# Reading replacements in a minibinder against a Cellulomonas PIN domain protein

Target, a PIN domain-containing protein from Cellulomonas: MGRVPPRVVESPRVYADGSALTRFLPGAPQGQMWRAWAERFEPMLLTTPLGTTELRGTARTLGGQAVQDVAHDVARRLEVIRFSDQAIARATDVGGVATAYVALHCGAMLTHRDVTGVATYDAHLARLGALFGLVVVSPGLPTRWWERDATPW

Starting binder, 75 residues: MFDALFSDDPEERKRGFARLAELADDLSEEEIDEIIVAAARFWARMHPGEGSEYVRPLRRFFAAYRRRRRRRRRR

Predicted starting complex, target first:
Amino acid sequence: MGRVPPRVVESPRVYADGSALTRFLPGAPQGQMWRAWAERFEPMLLTTPLGTTELRGTARTLGGQAVQDVAHDVARRLEVIRFSDQAIARATDVGGVATAYVALHCGAMLTHRDVTGVATYDAHLARLGALFGLVVVSPGLPTRWWERDATPW
Amino acid sequence: MFDALFSDDPEERKRGFARLAELADDLSEEEIDEIIVAAARFWARMHPGEGSEYVRPLRRFFAAYRRRRRRRRRR
Repeated sequence: MGRVPPRVVESPRVYADGSALTRFLPGAPQGQMWRAWAERFEPMLLTTPLGTTELRGTARTLGGQAVQDVAHDVARRLEVIRFSDQAIARATDVGGVATAYVALHCGAMLTHRDVTGVATYDAHLARLGALFGLVVVSPGLPTRWWERDATPW
Repeated sequence: MFDALFSDDPEERKRGFARLAELADDLSEEEIDEIIVAAARFWARMHPGEGSEYVRPLRRFFAAYRRRRRRRRRR
């Protein structure tokens, strides 16, 4: 039994973790800059259920129906991809140097052939994305911000 | 955050389960299932022979919440 040949896909995508998605919420840090970027580039976004769950969890913690409605709208309109066996295997490659949550995001973003960027405000995920050659998207933060200070805010 | 779900500390895992349970009504059944399966597969690969110890409480907890959610949806 031979392998099915891969399909060529032209459209580059950007994988967003929950730290990026929560910038859609009212009052979020860098939210104005994030939303300005997303006005043009939201159709490129991919996420997983971990990202949408973090978005909804953050909205519930902040409270208020308006905030939760924003989270529901965002989660419904974004393309959500599943964790393939390859994504899980890739996640275990970094599991010794990252938390499981970060590792799972990393596995998903590295196994999707169209993903060329990672939208994140998490320094660990940004470092992994840059290490693996993805463009890091973090509107409102300085260039290569993940390299300047190892201490998270 | 869900880092607690994957902690080596059983008490941290319990806190992670409780937080995830608070969100269960806001998540689709597909989202819940995908998170559970991803967690189970990840831990089985990272801790061969110990995966059930990390995953069984999570699966039991969500099964109860999915049953409760189905009842509420039918009311």

The site is mostly helical. Target Pro49, Leu50, Phe83, Ile88, Ala100 and Leu104 offer nonpolar surface, while Arg56, Arg60, Arg82 and Asp85 offer charges. The binder meets it with its first three helices.

Nothing here is measured in a lab: both structures and outcomes are computed. Each mutant is compared with the parent sequence, the best design so far.

## Asp26Gln + Arg45Asn

Q: What does Asp26Gln + Arg45Asn do?

A: Computed binding goes down, and the mutant cannot be placed reliably. In helix 2, binder Asp26 pairs with target Arg60; in helix 3, binder Arg45 lies against target Ala89 and Thr92. The replacements remove a charge and shorten a side chain, but their effects cannot be separated.

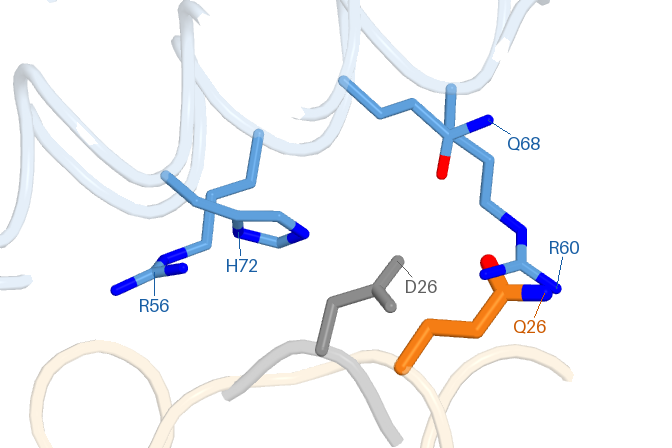
Asp26Gln overlaid on the parent pose near target Arg56 and Arg60, with the old side chain gray, the new orange and target residues blue. The close-ups each come from a single predicted structure, whose polar contacts are dashed; the discussion ignores those that don't recur across predictions.

## Glu22Asp + Asp26Glu

Q: How does Glu22Asp + Asp26Glu compare?

A: Computed binding is about unchanged. Binder positions 22 and 26 keep their backbone hydrogen bonds to target Arg60 and Arg56, respectively. Glu26 loses contact with target His72 but retains the Arg60 salt bridge, so either acid length seems to serve.

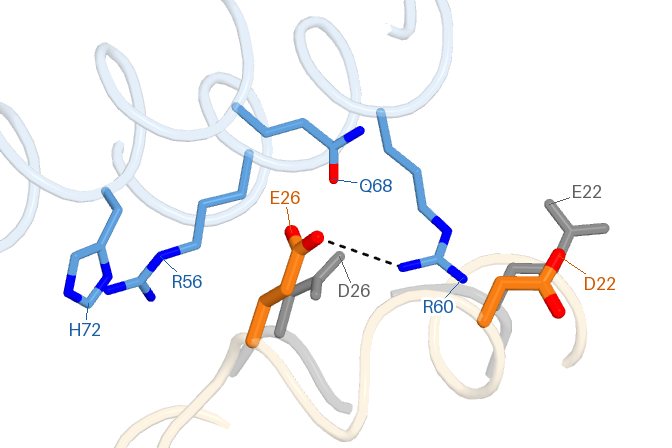
Glu22Asp and Asp26Glu beside target Arg56 and Arg60.

## Leu20Met + Glu31Lys

Q: What follows from Leu20Met + Glu31Lys?

A: The mutant is less likely to bind, by the model, and its position is uncertain. Binder Leu20 only grazes target Thr53, whereas Glu31, in helix 3, pairs with target Arg56 and hydrogen-bonds to target Thr52. Repulsion between lysine and arginine is a plausible cause.

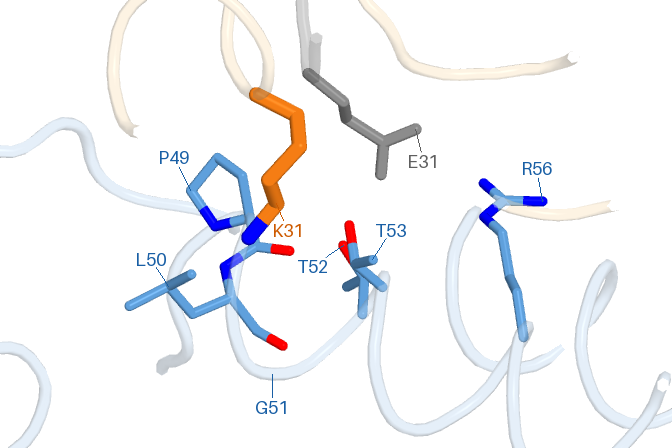
Glu31Lys overlaid on the parent pose near target Thr52 and Arg56.

## Glu22Tyr + Glu34Lys + Ala38Ser

Q: How does Glu22Tyr + Glu34Lys + Ala38Ser fare?

A: It is expected to be a weaker binder, with no dependable pose. Binder Glu34 forms a salt bridge with target Arg82, which lysine cannot replace, and Ser38 adds polarity where alanine meets target Phe83. Either could matter, as could Tyr22.

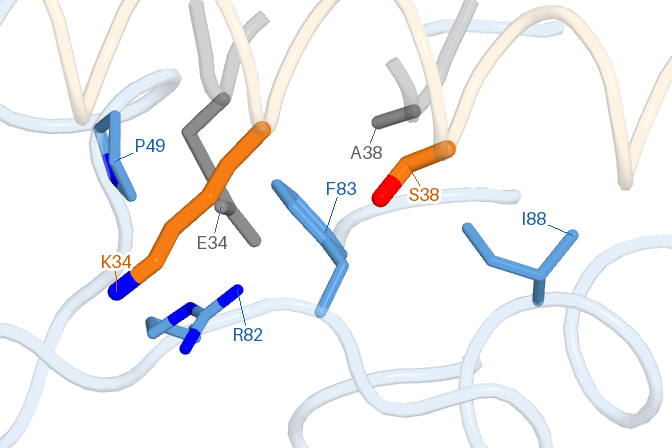
Glu34Lys and Ala38Ser overlaid on the parent pose near target Arg82 and Phe83.

## Leu27Arg + Glu31Ser + Phe42Tyr

Q: What is the effect of Leu27Arg + Glu31Ser + Phe42Tyr?

A: The combination is computed to be unfavorable, leaving the complex ill-defined. Binder Phe42 nestles among target Ala91, Thr92, Ala100, Ala103 and Leu104, where a hydroxyl may fit poorly. The mutant also removes an acid facing target Arg56 and puts a charge where Leu27 touches target Thr53.

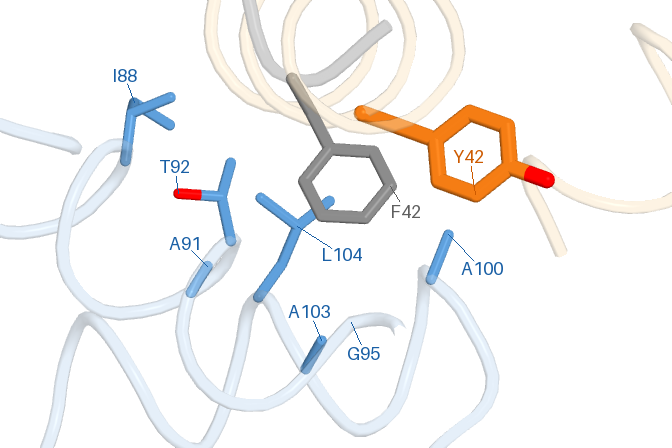
Phe42Tyr overlaid on the parent pose near target Ala91, Ala103 and Leu104.

## Asp3Met + Phe6Trp + Arg45Trp

Q: What happens with Asp3Met + Phe6Trp + Arg45Trp?

A: Computed binding goes down, and no trustworthy arrangement emerges. In helix 1, binder Asp3 touches target Thr99, and Phe6 rests on target Ala100 and Leu104. Bulky tryptophans may crowd this patch or the one around target Thr92.

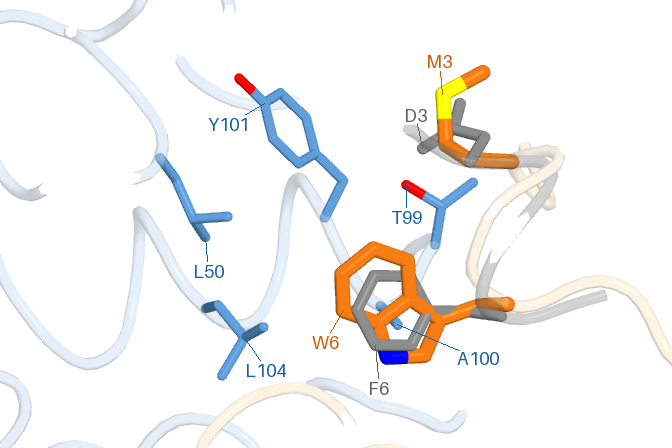
Asp3Met and Phe6Trp overlaid on the parent pose near target Thr99, Ala100 and Leu104.

## Asp3Gln + Phe6Gly

Q: And with Asp3Gln + Phe6Gly?

A: By the model, this mutant is less likely to bind, and its placement is doubtful. Glycine removes the ring covering target Ala100 and Leu104 and may loosen helix 1. Gln3's share is unknown.

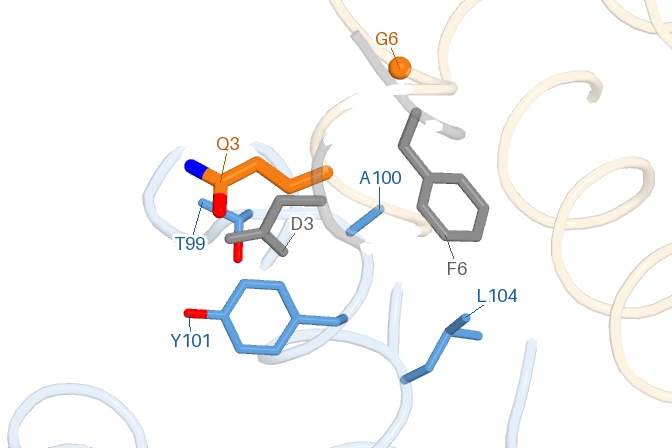
Asp3Gln and Phe6Gly near target Thr99, Ala100 and Leu104.

## Leu23Ile + Glu31Lys

Q: How does Leu23Ile + Glu31Lys perform?

A: A weaker binder is expected, again without a settled pose. Binder Leu23 lies against target Gly57 and Arg60, and isoleucine alters its shape. Sharing Glu31Lys with an earlier mutant strengthens the suspicion against that charge reversal without isolating it.

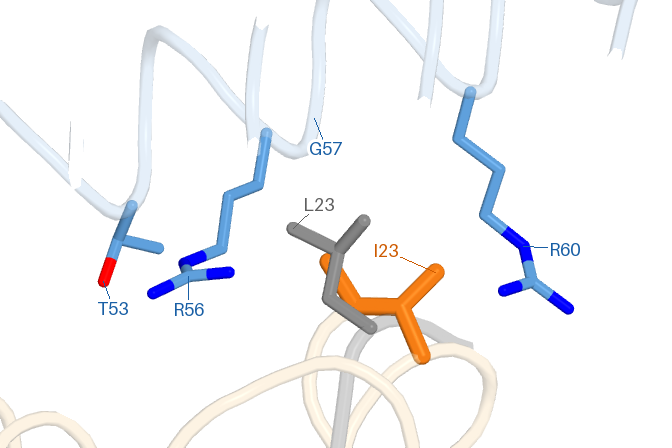
Leu23Ile overlaid on the parent pose near target Gly57 and Arg60.

## Asp26Leu + Arg45His

Q: What does Asp26Leu + Arg45His change?

A: Computed binding stays about level. Binder Leu26 leans on target Arg56 and Arg60, while neighboring Asp25 takes up the Arg60 salt bridge, perhaps compensating. His45 keeps contact with target Thr92. An acid at position 26 thus appears dispensable.

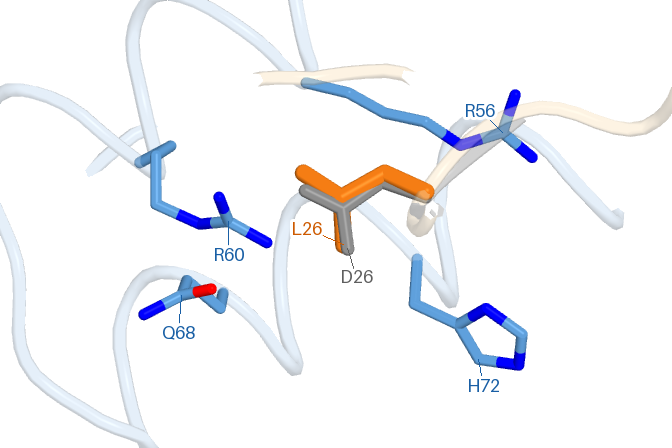
Asp26Leu beside target Arg56 and Arg60.

## Phe2Ser + Glu22Gln + Met46Tyr

Q: What comes of Phe2Ser + Glu22Gln + Met46Tyr?

A: These replacements are computed to be unfavorable, with the docking left uncertain. Binder Phe2 covers target Thr53, Glu54 and Tyr101, which serine is probably too small to do. Tyr46 may also suit target Thr92 and Gly95 less well than flexible methionine.

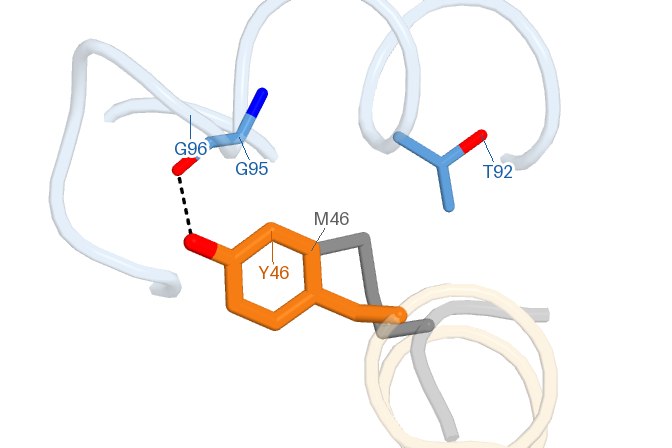
Met46Tyr near target Thr92 and Gly95.

## Phe6Thr + Glu22Met + Arg41Leu

Q: Where does Phe6Thr + Glu22Met + Arg41Leu land?

A: It is about as likely to bind as the parent sequence, by the model, but sits differently. Binder Thr6 and Met22 make no lasting target contact. Position 41 trades target Asp85 and Ile88 for Leu50, Glu54 and Tyr101, so this says little about the original pose.

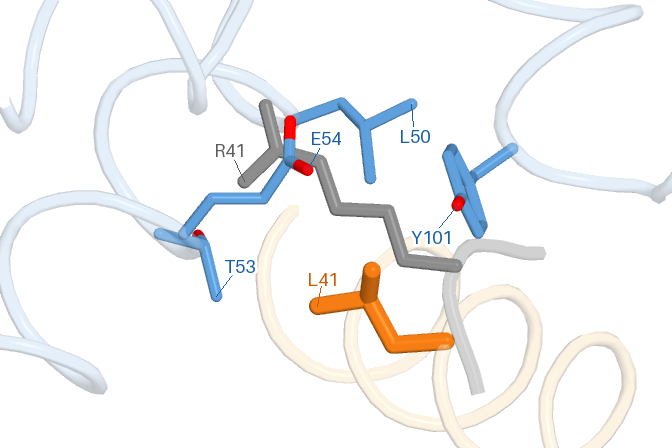
Arg41Leu near target Leu50, Glu54 and Tyr101, with the old binder overlaid on the new pose.

## Leu23Thr + Asp26Tyr + Arg41Phe

Q: How does Leu23Thr + Asp26Tyr + Arg41Phe turn out?

A: Computed binding goes down, and the model cannot position the mutant with confidence. The replaced residues supply salt bridges to target Arg60 and Asp85 and nonpolar contact with target Gly57. Losing these together may be too much.

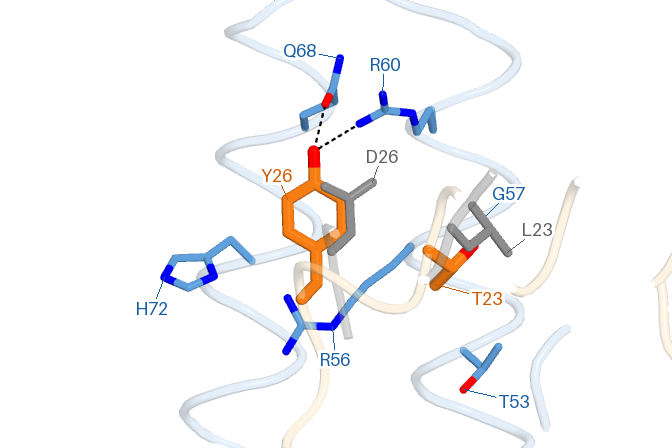
Leu23Thr and Asp26Tyr near target Arg56, Gly57 and Arg60.

## Leu27Met + Ala38Met

Q: What results from Leu27Met + Ala38Met?

A: It is expected to be a much stronger binder and becomes the parent sequence. Binder Ala38 touches only target Phe83, whereas Met38 also reaches Leu104, probably filling nonpolar space. Met27, in a loop, just brushes target Thr53 and Arg56, and a few other contacts lapse. Met38 is the likelier contributor, though it is never tested alone.

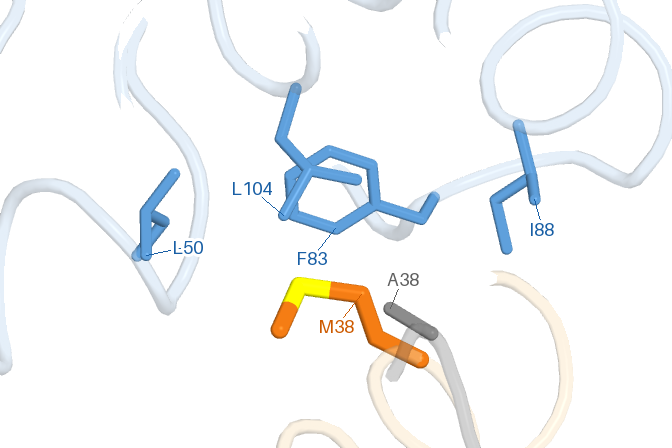
Ala38Met among target Leu50, Phe83, Ile88 and Leu104.

## Leu23Val + Glu34Asp + Arg41Lys

Q: What does Leu23Val + Glu34Asp + Arg41Lys do?

A: Computed binding goes up, and all three replacements carry forward. Binder Val23 contacts target Arg56 and Gly57 instead of Gly57 and Arg60. Asp34 gives up a hydrogen bond to target Phe83's backbone but forms an Arg82 salt bridge that Glu34 lacks in this parent. Lys41 keeps the bridge to target Asp85, and Met1 gains target Thr53. Shorter side chains of the same character may seat better.

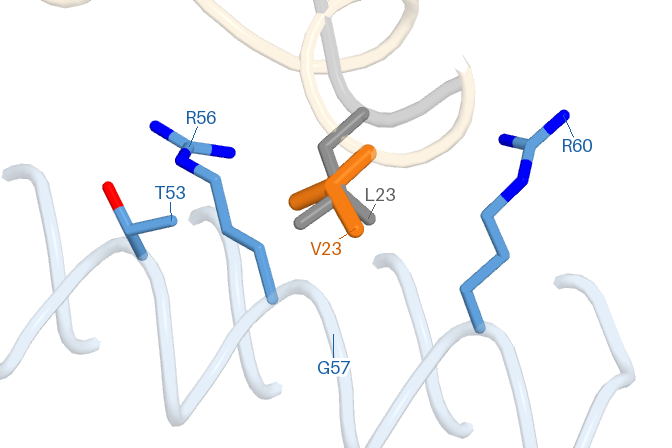
Leu23Val beside target Arg56, Gly57 and Arg60.

## Phe6Gln + Glu31Pro

Q: How does Phe6Gln + Glu31Pro compare?

A: The mutant is far less likely to bind, by the model, and has no reliable placement. Glutamine brings polarity to target Ala100 and Leu104. Proline removes the partner of target Arg56 and may disturb helix 3.

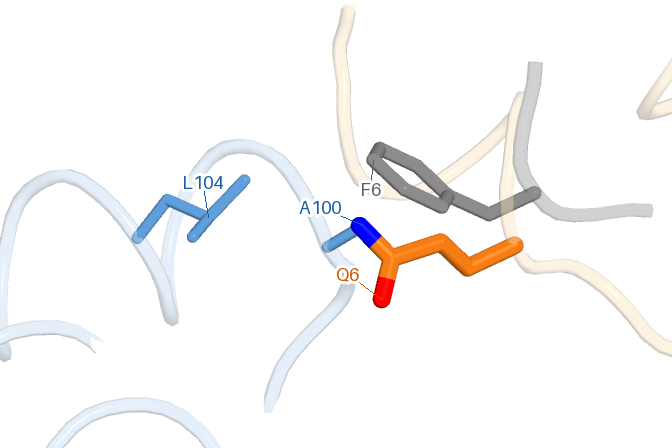
Phe6Gln overlaid on the parent pose near target Ala100 and Leu104.

## Phe2Trp + Asp25Asn + Met46Phe

Q: What happens with Phe2Trp + Asp25Asn + Met46Phe?

A: The set is computed to be strongly unfavorable. Binder Trp2 keeps phenylalanine's contacts, adds target Tyr101 and hydrogen-bonds to target Glu54. Asn25 still skims target Arg60, and Phe46 still meets target Thr92. Elsewhere, binder Asp3 gains a hydrogen bond, while Val23, Phe42 and Arg45 each lose a contact. These shifts do not clearly explain so large a drop.

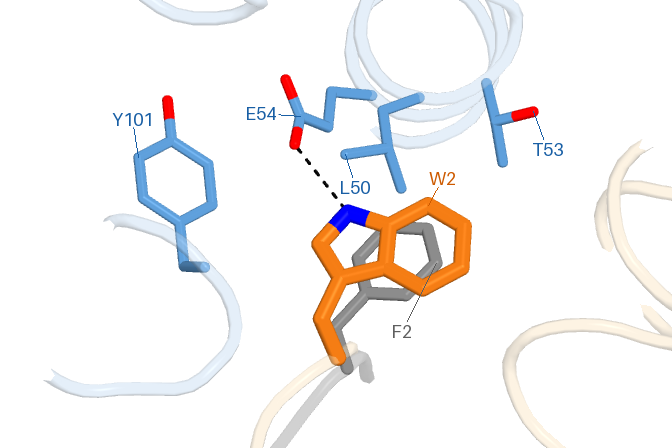
Phe2Trp among target Leu50, Thr53, Glu54 and Tyr101.

## Asp3Asn + Phe6Leu + Arg59Asn

Q: What follows from Asp3Asn + Phe6Leu + Arg59Asn?

A: A stronger binder is expected, and all three replacements are kept. Where binder Asp3 hardly reaches target Thr99, Asn3 hydrogen-bonds to the backbone of target Ala100 and Tyr101, plausibly helped by its amide's ability to donate and accept. Leu6 keeps target Ala100 but releases Leu104. Binder Met27 gains target Thr53, and Phe42 regains target Ala103. Position 59, in helix 4, makes no persistent contact either way.

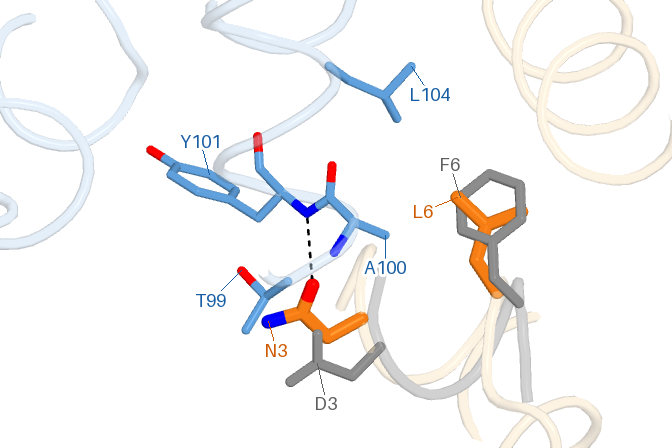
Asp3Asn and Phe6Leu beside target Thr99, Ala100 and Tyr101.

## The final design

The best design combines Asp3Asn + Phe6Leu + Leu23Val + Leu27Met + Glu34Asp + Ala38Met + Arg41Lys + Arg59Asn. It is expected to be a much stronger binder than the start, with a confidently predicted interface.

Final sequence: MFNALLSDDPEERKRGFARLAEVADDMSEEEIDDIIVMAAKFWARMHPGEGSEYVRPLNRFFAAYRRRRRRRRRR

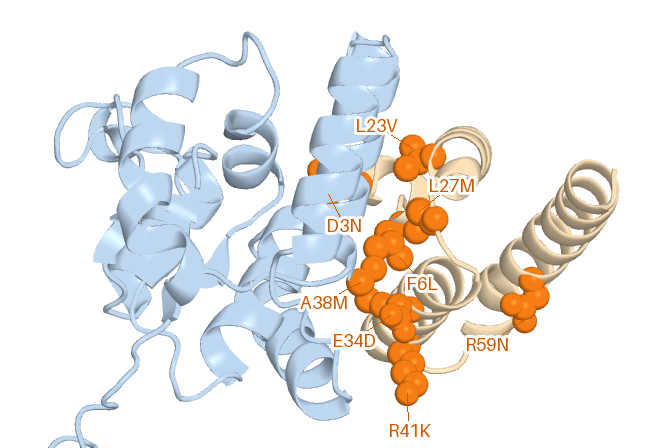
The final complex, with the target pale blue, the binder pale orange and side chains that differ from the start as orange spheres.

## What this target wants

The predictions favor a nonpolar center: binder Met38 against target Leu50, Phe83 and Leu104, with Phe42 in the neighboring pocket. Around it, they favor Phe2 on target Leu50 and Thr53, Leu6 on Ala100, compact Val23 on Gly57 and flexible Met46 on Thr92. Binder Asn3 supplies hydrogen bonds to the target backbone.

They also favor complementary charges: binder Glu31 for target Arg56, Asp34 for Arg82, Lys41 for Asp85, and an acid at 25 or 26 for Arg60.

The predictions argue against losing the acids at binder positions 31 and 34, putting glycine or glutamine at 6, or introducing new aromatic side chains at 2, 6, 42 or 46. Because every mutant combines replacements, each single-position lesson remains an inference.